Scientist: The target is a WYL domain-containing protein from Brevibacillus: MKYRCAPRVHVRVRDMFDPQTIETAPNGEMTVRTTMADDEWLTGMLLSYGDSVQVLAPDFIRQRIADTAKKMLACYETDQKR

The starting antibody Fv is: VH: EVQLVESGGGLVQPGGSLRLSCAASGFTFSSYPMNWVRQAPGKGLEWVSYILYDGSNTYYADSVKGRFTISRDNAKNSLYLQMNSLRAEDTAVYYCARVLVVGEEEGINGGLDYWGQGTLVTVSS VL: DIVMTQSPLSLPVTPGEPASISCRSSQSLLSSDGYTFLDWYLQKPGQSPQLLIYLASNRLSGVPDRFSGSGSGTDFTLKISRVEAEDVGVYYCMQMTETVTFGQGTRLEIK

Modelled complex:
Amino acid sequence: MKYRCAPRVHVRVRDMFDPQTIETAPNGEMTVRTTMADDEWLTGMLLSYGDSVQVLAPDFIRQRIADTAKKMLACYETDQKR
Amino acid sequence: EVQLVESGGGLVQPGGSLRLSCAASGFTFSSYPMNWVRQAPGKGLEWVSYILYDGSNTYYADSVKGRFTISRDNAKNSLYLQMNSLRAEDTAVYYCARVLVVGEEEGINGGLDYWGQGTLVTVSS
Amino acid sequence: DIVMTQSPLSLPVTPGEPASISCRSSQSLLSSDGYTFLDWYLQKPGQSPQLLIYLASNRLSGVPDRFSGSGSGTDFTLKISRVEAEDVGVYYCMQMTETVTFGQGTRLEIK
Repeated sequence: MKYRCAPRVHVRVRDMFDPQTIETAPNGEMTVRTTMADDEWLTGMLLSYGDSVQVLAPDFIRQRIADTAKKMLACYETDQKR
Repeated sequence: EVQLVESGGGLVQPGGSLRLSCAASGFTFSSYPMNWVRQAPGKGLEWVSYILYDGSNTYYADSVKGRFTISRDNAKNSLYLQMNSLRAEDTAVYYCARVLVVGEEEGINGGLDYWGQGTLVTVSS
Repeated sequence: DIVMTQSPLSLPVTPGEPASISCRSSQSLLSSDGYTFLDWYLQKPGQSPQLLIYLASNRLSGVPDRFSGSGSGTDFTLKISRVEAEDVGVYYCMQMTETVTFGQGTRLEIK
């Protein structure tokens, strides 16, 4: 699995992930590569970062995150119509 | 004043080795990623290598991968390039250059804002 | 690797007239955060390169305001509104993403 991390979470990511899983590219962008098990804990952990972490690979995890975010948004849209 | 001074260039035979140094002053060296960039006589600029501010990530041009090693000693404010298995096409002026860091700590990187004067490496029989 | 292609390779200019240098990348240099990782350098005769423009359009402090950068995605332009004698040299574009690549250079000369 591969994630891109926004600058605002770089400190938190370094505290949470093994340094060997972290790469910082020449442009300053941080990515994390991990072989963590694909389960509901993983999905919840990734979502806890909001838009500060983007799953880059694999595509099925990317799609799961996107689908979950749509469902989460839908929970609040009826309140906004009030 | 930010200053970068390269040294260690000279004449070397093909297959030989050479170690370049870059002495940094006038800024917090340990906060900046650094690069080596070379320029063959009468030619354009060619990127050689990149090292992150703490040395944890290094990158190399394909033309030097496996032969050159970038390193840094933040306690000595120094950047190094160990060049092994030198070839005639490695003949160039070698520059060290600092990365412009945009934003605080671990932000996005902008270009190479300070360059040394360069040191000449000549690989010839 | 990302290929950077400059044009023209040689640019003779009359002093006081504008100049424009093009740079094209083989892949987009735009990040998902909206940054464009394209920089411009000038190497004056006998000198080390100097940064002019970073992140496509930001002028480095101390660079005259007659220099401007623009472009997006894969097509970039450096403009000099009024060329001066001190602007003579070779101009390079550079991308710095997951790799680092320079263009071939554009030699600006006074005719």

All structures and binding changes here are predictions, not measurements.

Numbering each chain sequentially, what does heavy-chain Y50M+Y53N+N109T do?

Colleague: It is predicted to destabilize the complex. In the baseline, Tyr50 rests against target Pro26, Tyr53 hydrogen-bonds to target Arg14, and Asn109 to the backbone of target Pro26 and Asn27. The mutant has no reliable pose, so its contacts are unknown.

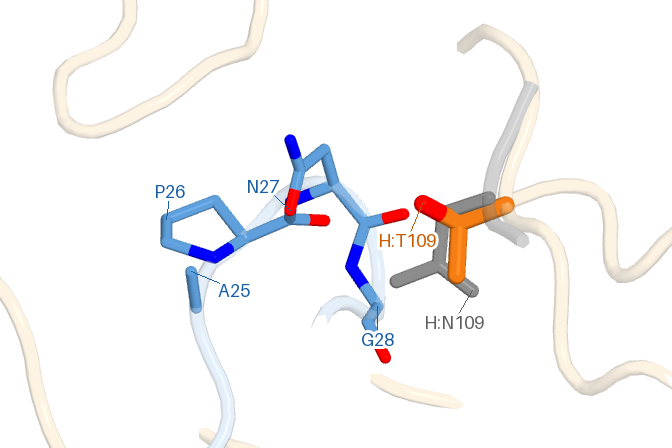
Heavy-chain N109T overlaid on the baseline pose near target Pro26 and Asn27, with old side chains gray, new orange and target residues blue. Here and below, any dashes link polar atoms that lie close in one sampled model; the discussion ignores those that don't recur across predictions.

Scientist: And light-chain S31R+D33F?

Colleague: This pair is predicted to stabilize the complex and becomes the baseline. In CDR-L1, Arg31 forms a salt bridge with target Glu29, which Ser31 only grazed, despite lying near target Arg4. Asp33 paired with Arg4 but sat near the like-charged Glu29; Phe33 instead covers target Arg4, Cys5, Ala6, Ser52 and Val53. Better charge matching and more buried surface may both contribute.

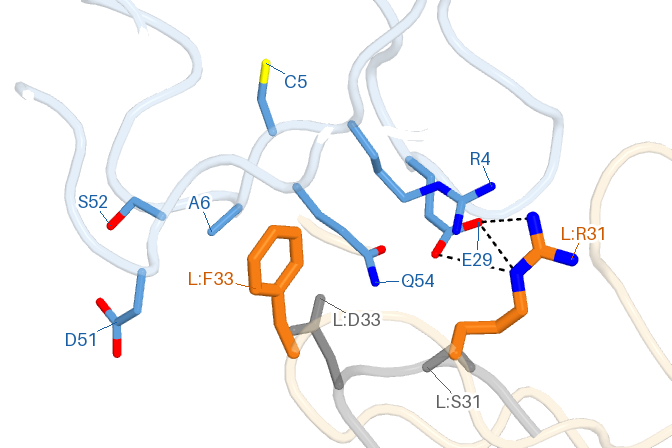
Light-chain S31R+D33F beside target Arg4, Cys5, Ala6, Glu29 and Ser52.

Scientist: What about light-chain F33W+M96R+T97D?

Colleague: These are predicted to be damaging. Trp33 keeps most of the phenylalanine's contacts and adds hydrogen bonds to target Arg8 and Asp51. In CDR-L3, Asp97 gains a backbone hydrogen bond to target Asn27, but Arg96 loses methionine's packing against target Pro26 and Asn27, perhaps because a charge fits poorly there.

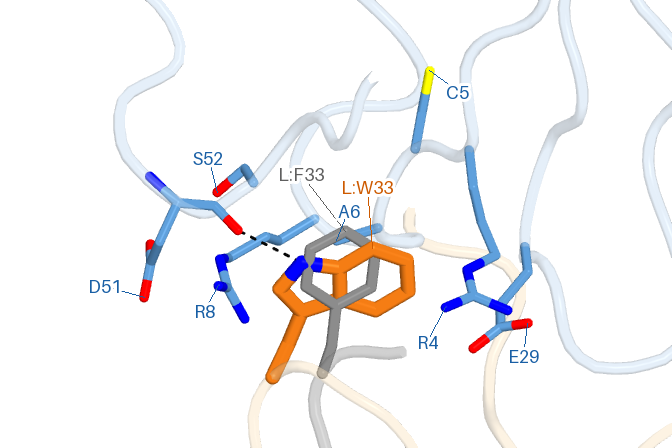
Light-chain F33W among target Arg4, Ala6, Arg8 and Asp51.

Scientist: How does heavy-chain Y59D with light-chain F37Y fare?

Colleague: It is predicted to destabilize the complex. In CDR-H2, Tyr59 hydrogen-bonds to the backbone of target Thr24 and lies against Ala25 and Pro26; the short aspartate holds none of these. Tyr37 keeps the contact with target Asn27 but loses Glu29.

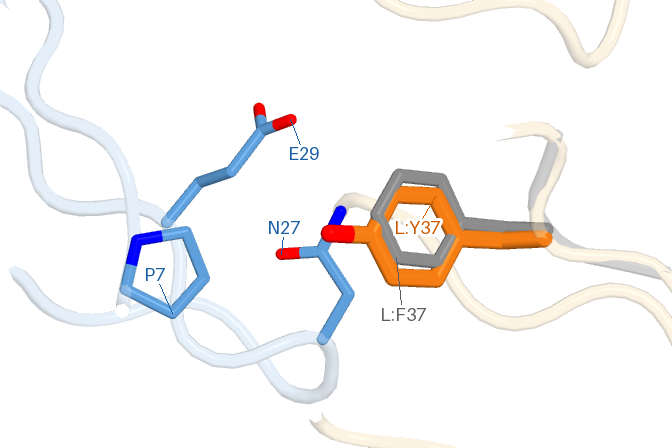
Light-chain F37Y near target Asn27 and Glu29, with the old binder overlaid on the new pose.

Scientist: And light-chain S32D+F33T?

Colleague: The prediction is that they are damaging. Asp32 trades serine's hydrogen bonds to target Arg4 and Gln54 for a salt bridge with Arg4, while Thr33 makes no lasting contact. The new charge pair apparently cannot replace the ring's packing.

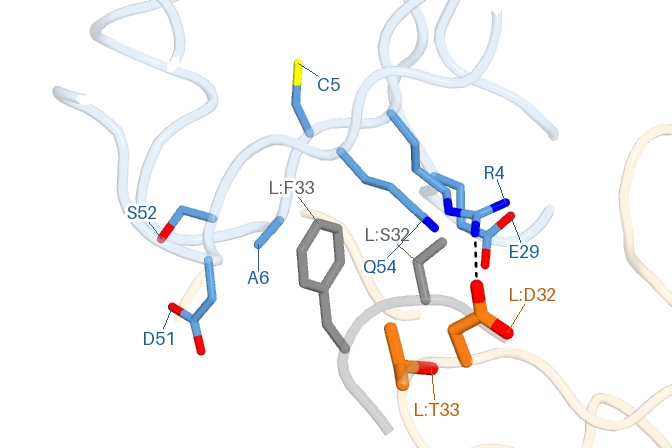
Light-chain S32D+F33T near target Arg4, Ala6 and Gln54.

Scientist: What happens with heavy-chain N109I and light-chain F33H?

Colleague: They are predicted to be tolerated, with no clear change, so the baseline stays. Ile109 loses the hydrogen bonds to target Pro26 and Asn27. His33 covers less, touching target Ala6 and Glu29, but hydrogen-bonds to Glu29 and, through its backbone, to target Arg8. These gains may offset the losses.

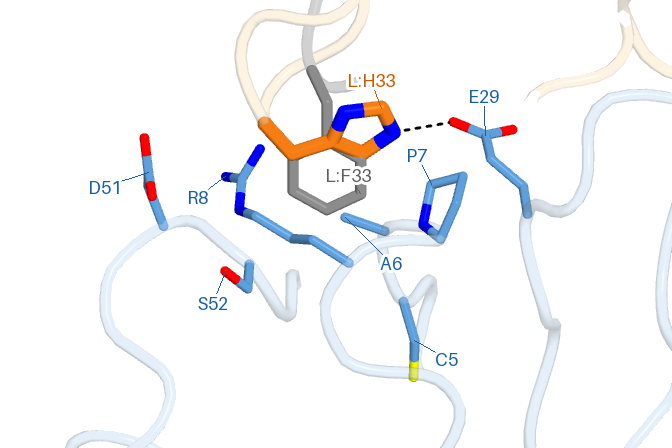
Light-chain F33H beside target Ala6, Arg8 and Glu29.

Scientist: And heavy-chain N109S with light-chain F33V?

Colleague: This mutant is predicted to destabilize the complex. Ser109 preserves asparagine's contacts, but Val33 merely brushes target Ala6 and Glu29, and light-chain Tyr35 loses target Pro7. That points to valine, which offers neither a ring's breadth nor side-chain hydrogen bonds.

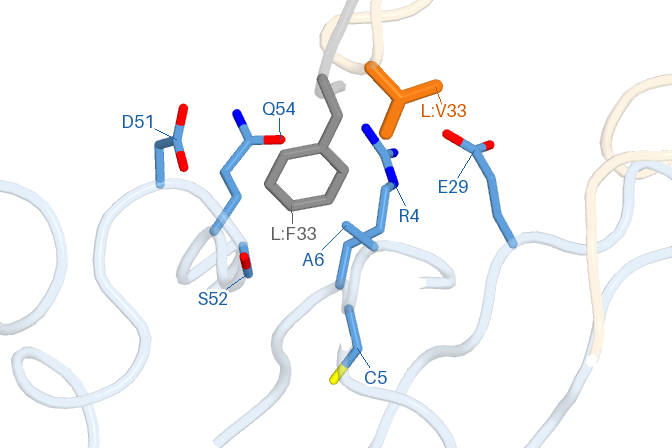
Light-chain F33V near target Arg4, Ala6 and Glu29.

Scientist: What about heavy-chain E106D+I108T with light-chain M96I?

Colleague: The combination is predicted to be advantageous and becomes the baseline. In CDR-H3, Asp106 lies against target Arg8, giving up glutamate's bonds to target His10 and Arg14. Thr108 makes only light contact where isoleucine met target Pro7 and Glu29. Ile96 keeps the packing against target Pro26 and Asn27 and adds a backbone hydrogen bond to Asn27, while heavy-chain Tyr53 shifts from Arg14 to His10. With such mixed changes, the source of the gain is unclear.

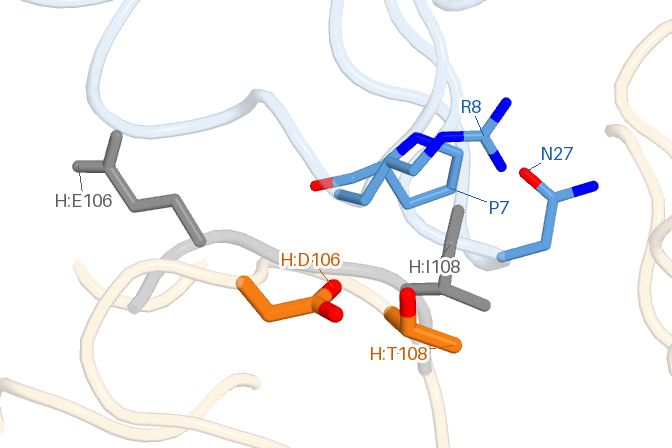
Heavy-chain E106D+I108T near target Pro7, Arg8 and Asn27, with the old binder overlaid on the new pose.

Scientist: How do light-chain F33Y+Y35W compare?

Colleague: They are predicted to be damaging. Tyr33 hydrogen-bonds to target Glu29 and Arg8 but leaves target Arg4, Cys5 and Ser52 through Gln54. Trp35 still touches target Pro7 but lacks tyrosine's hydrogen bond to Arg8. The larger rings may seat the loop less well.

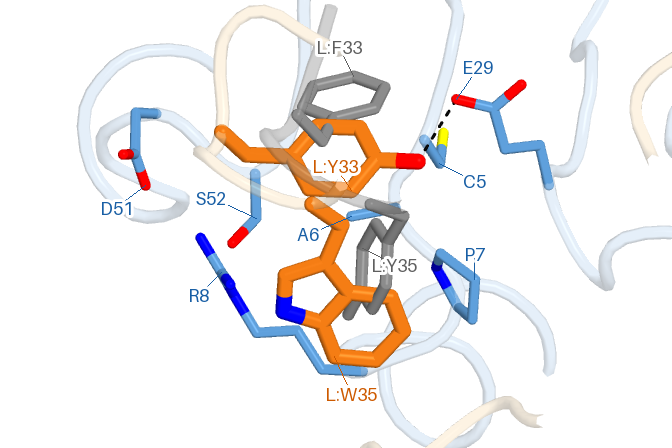
Light-chain F33Y+Y35W around target Pro7, Arg8 and Glu29.

Scientist: And heavy-chain Y59T with light-chain F33L?

Colleague: These are predicted to destabilize the complex severely. Thr59 loses the hydrogen bond to target Thr24 and scarcely reaches Pro26. Leu33 retains target Arg4 through Ala6 but not Asp51 through Gln54. Each covers less than the ring it replaces, which probably explains the drop.

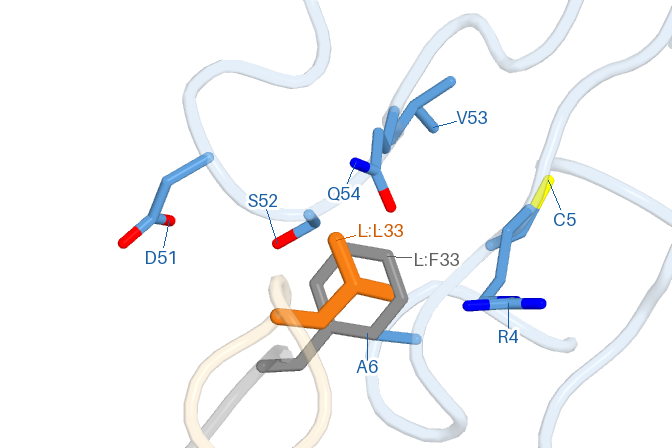
Light-chain F33L near target Arg4, Ala6, Ser52 and Gln54.

Scientist: What of heavy-chain Y50R+L52F with light-chain Y35F?

Colleague: They are predicted to be highly damaging. Arg50 replaces ring packing against target Pro26 with a hydrogen bond to its backbone. Phe52 meets target Thr24 as leucine did, but heavy-chain Asn57 loses its hold there. Phe35, lacking the hydroxyl, releases target Pro7 and Arg8. Any of these could matter.

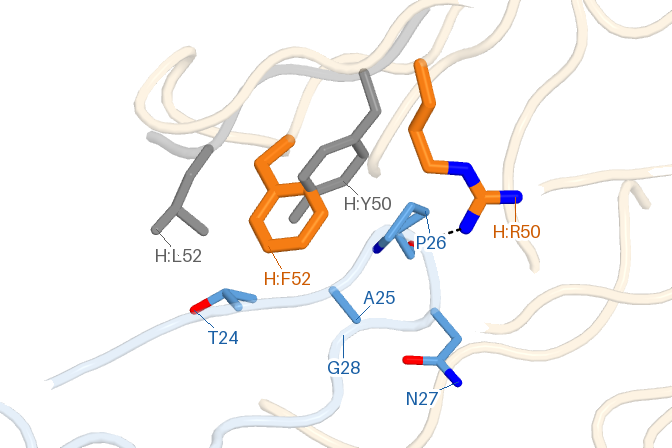
Heavy-chain Y50R+L52F beside target Thr24 and Pro26.

Scientist: And heavy-chain D106Y with light-chain R31H+I96Y?

Colleague: The complex is predicted to be destabilized. Tyr106 loses target Arg8, and His31 exchanges the salt bridge with target Glu29 for hydrogen bonds to target Arg4. Tyr96 keeps target Asn27 but not Pro26. Two charged residues that faced opposite charges are gone, a plausible cost.

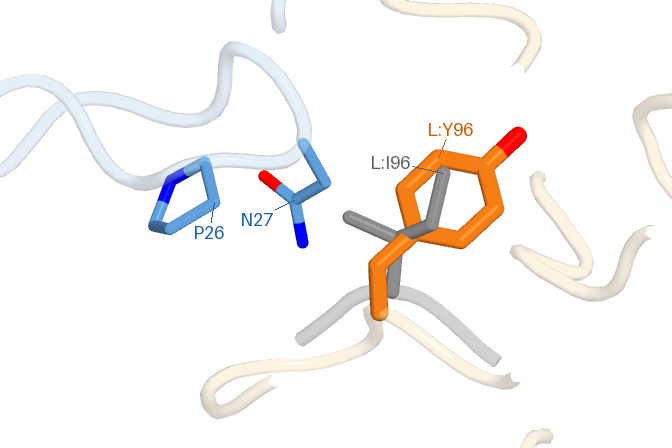
Light-chain I96Y beside target Pro26 and Asn27.

Scientist: What does heavy-chain Y59L+D106F with light-chain Y35R do?

Colleague: It is predicted to destabilize the complex strongly. Leu59 reaches target Pro26 but not Thr24 or Ala25. Phe106 leaves target Arg8, and Arg35 loses both target Pro7 and Arg8, possibly repelled by the latter's positive charge.

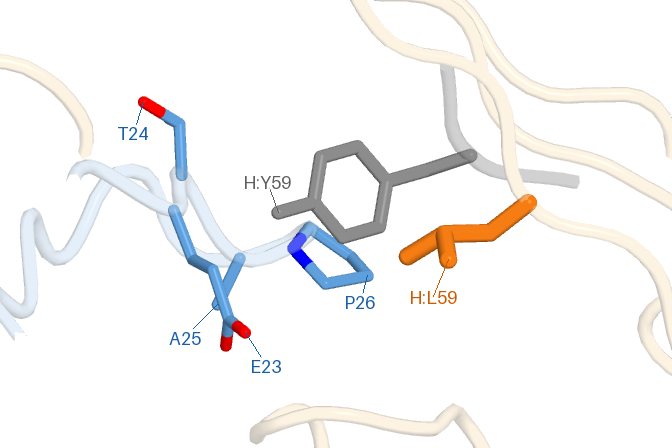
Heavy-chain Y59L near target Thr24, Ala25 and Pro26.

Scientist: And heavy-chain Y53H+Y59A with light-chain F37L?

Colleague: Heavy damage to the complex is predicted. His53 loses tyrosine's packing and hydrogen bond with target His10, and Ala59 retains only target Pro26. Leu37 still meets target Asn27, so the missing tyrosines look the likelier cause.

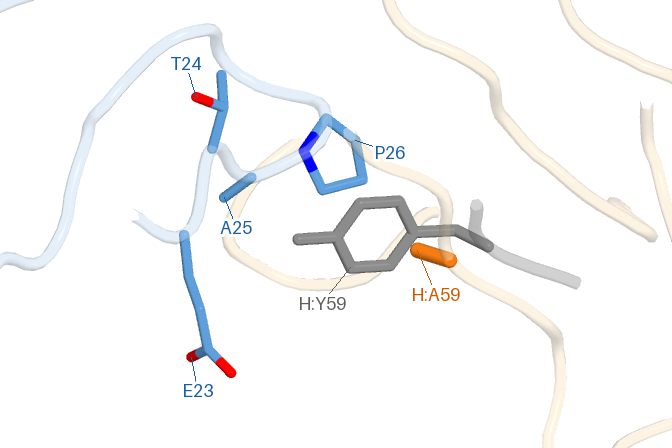
Heavy-chain Y59A near target Thr24, Ala25 and Pro26.

Scientist: How about heavy-chain L52E+V101P+T108V?

Colleague: This set is predicted to be damaging. Glu52 still touches target Thr24, position 101 has no stable target contact either way, and Val108 gains packing against target Pro7. Those contacts don't explain the result, though heavy-chain Tyr53 loses target His10 and Asn57 its hydrogen bond to Thr24.

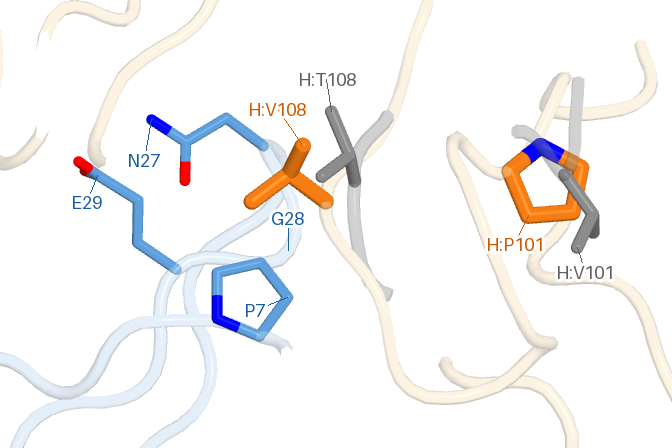
Heavy-chain V101P+T108V with target Pro7 and Asn27, the old binder overlaid on the new pose.

Scientist: Which design is best overall?

Colleague: The one carrying heavy-chain E106D+I108T and light-chain S31R+D33F+M96I. It is predicted to bind far better than the start, with moderate confidence in the modelled interface.

Its sequence is: VH: EVQLVESGGGLVQPGGSLRLSCAASGFTFSSYPMNWVRQAPGKGLEWVSYILYDGSNTYYADSVKGRFTISRDNAKNSLYLQMNSLRAEDTAVYYCARVLVVGEEDGTNGGLDYWGQGTLVTVSS VL: DIVMTQSPLSLPVTPGEPASISCRSSQSLLRSFGYTFLDWYLQKPGQSPQLLIYLASNRLSGVPDRFSGSGSGTDFTLKISRVEAEDVGVYYCMQITETVTFGQGTRLEIK

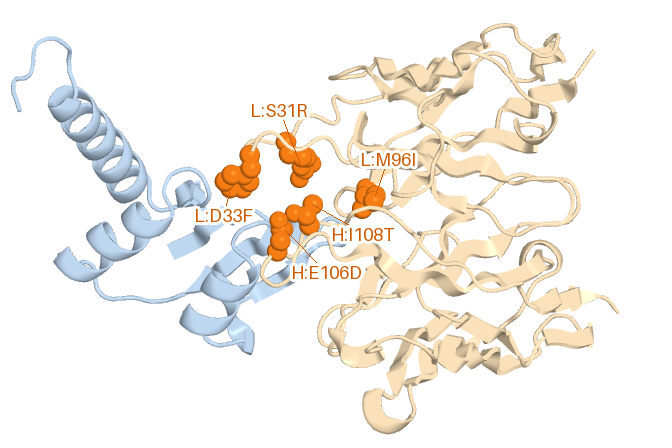
The final complex, with the target pale blue, the binder pale orange and side chains that differ from the start as orange spheres.

Scientist: So what does this target want?

Colleague: The predictions favor aromatic packing supported by well-placed polar groups. In the light chain, they favor Phe33 across target Arg4 to Ala6 and Asp51 to Gln54, Arg31 against target Glu29, Tyr35 at target Pro7 and Arg8, and an aliphatic residue at 96 against target Pro26 and Asn27. In the heavy chain, they favor Tyr59 and Tyr50 along target Thr24 to Pro26, Tyr53 at target His10, and Asp106 near target Arg8.

They argue against replacing heavy-chain Tyr59 or light-chain Tyr35, and against large rings at heavy-chain 106. At light-chain 33, small, aliphatic or enlarged side chains all appear in poorer mutants; only histidine appears in a tolerated one. Every substitution comes with others, so these single-position preferences remain inferences.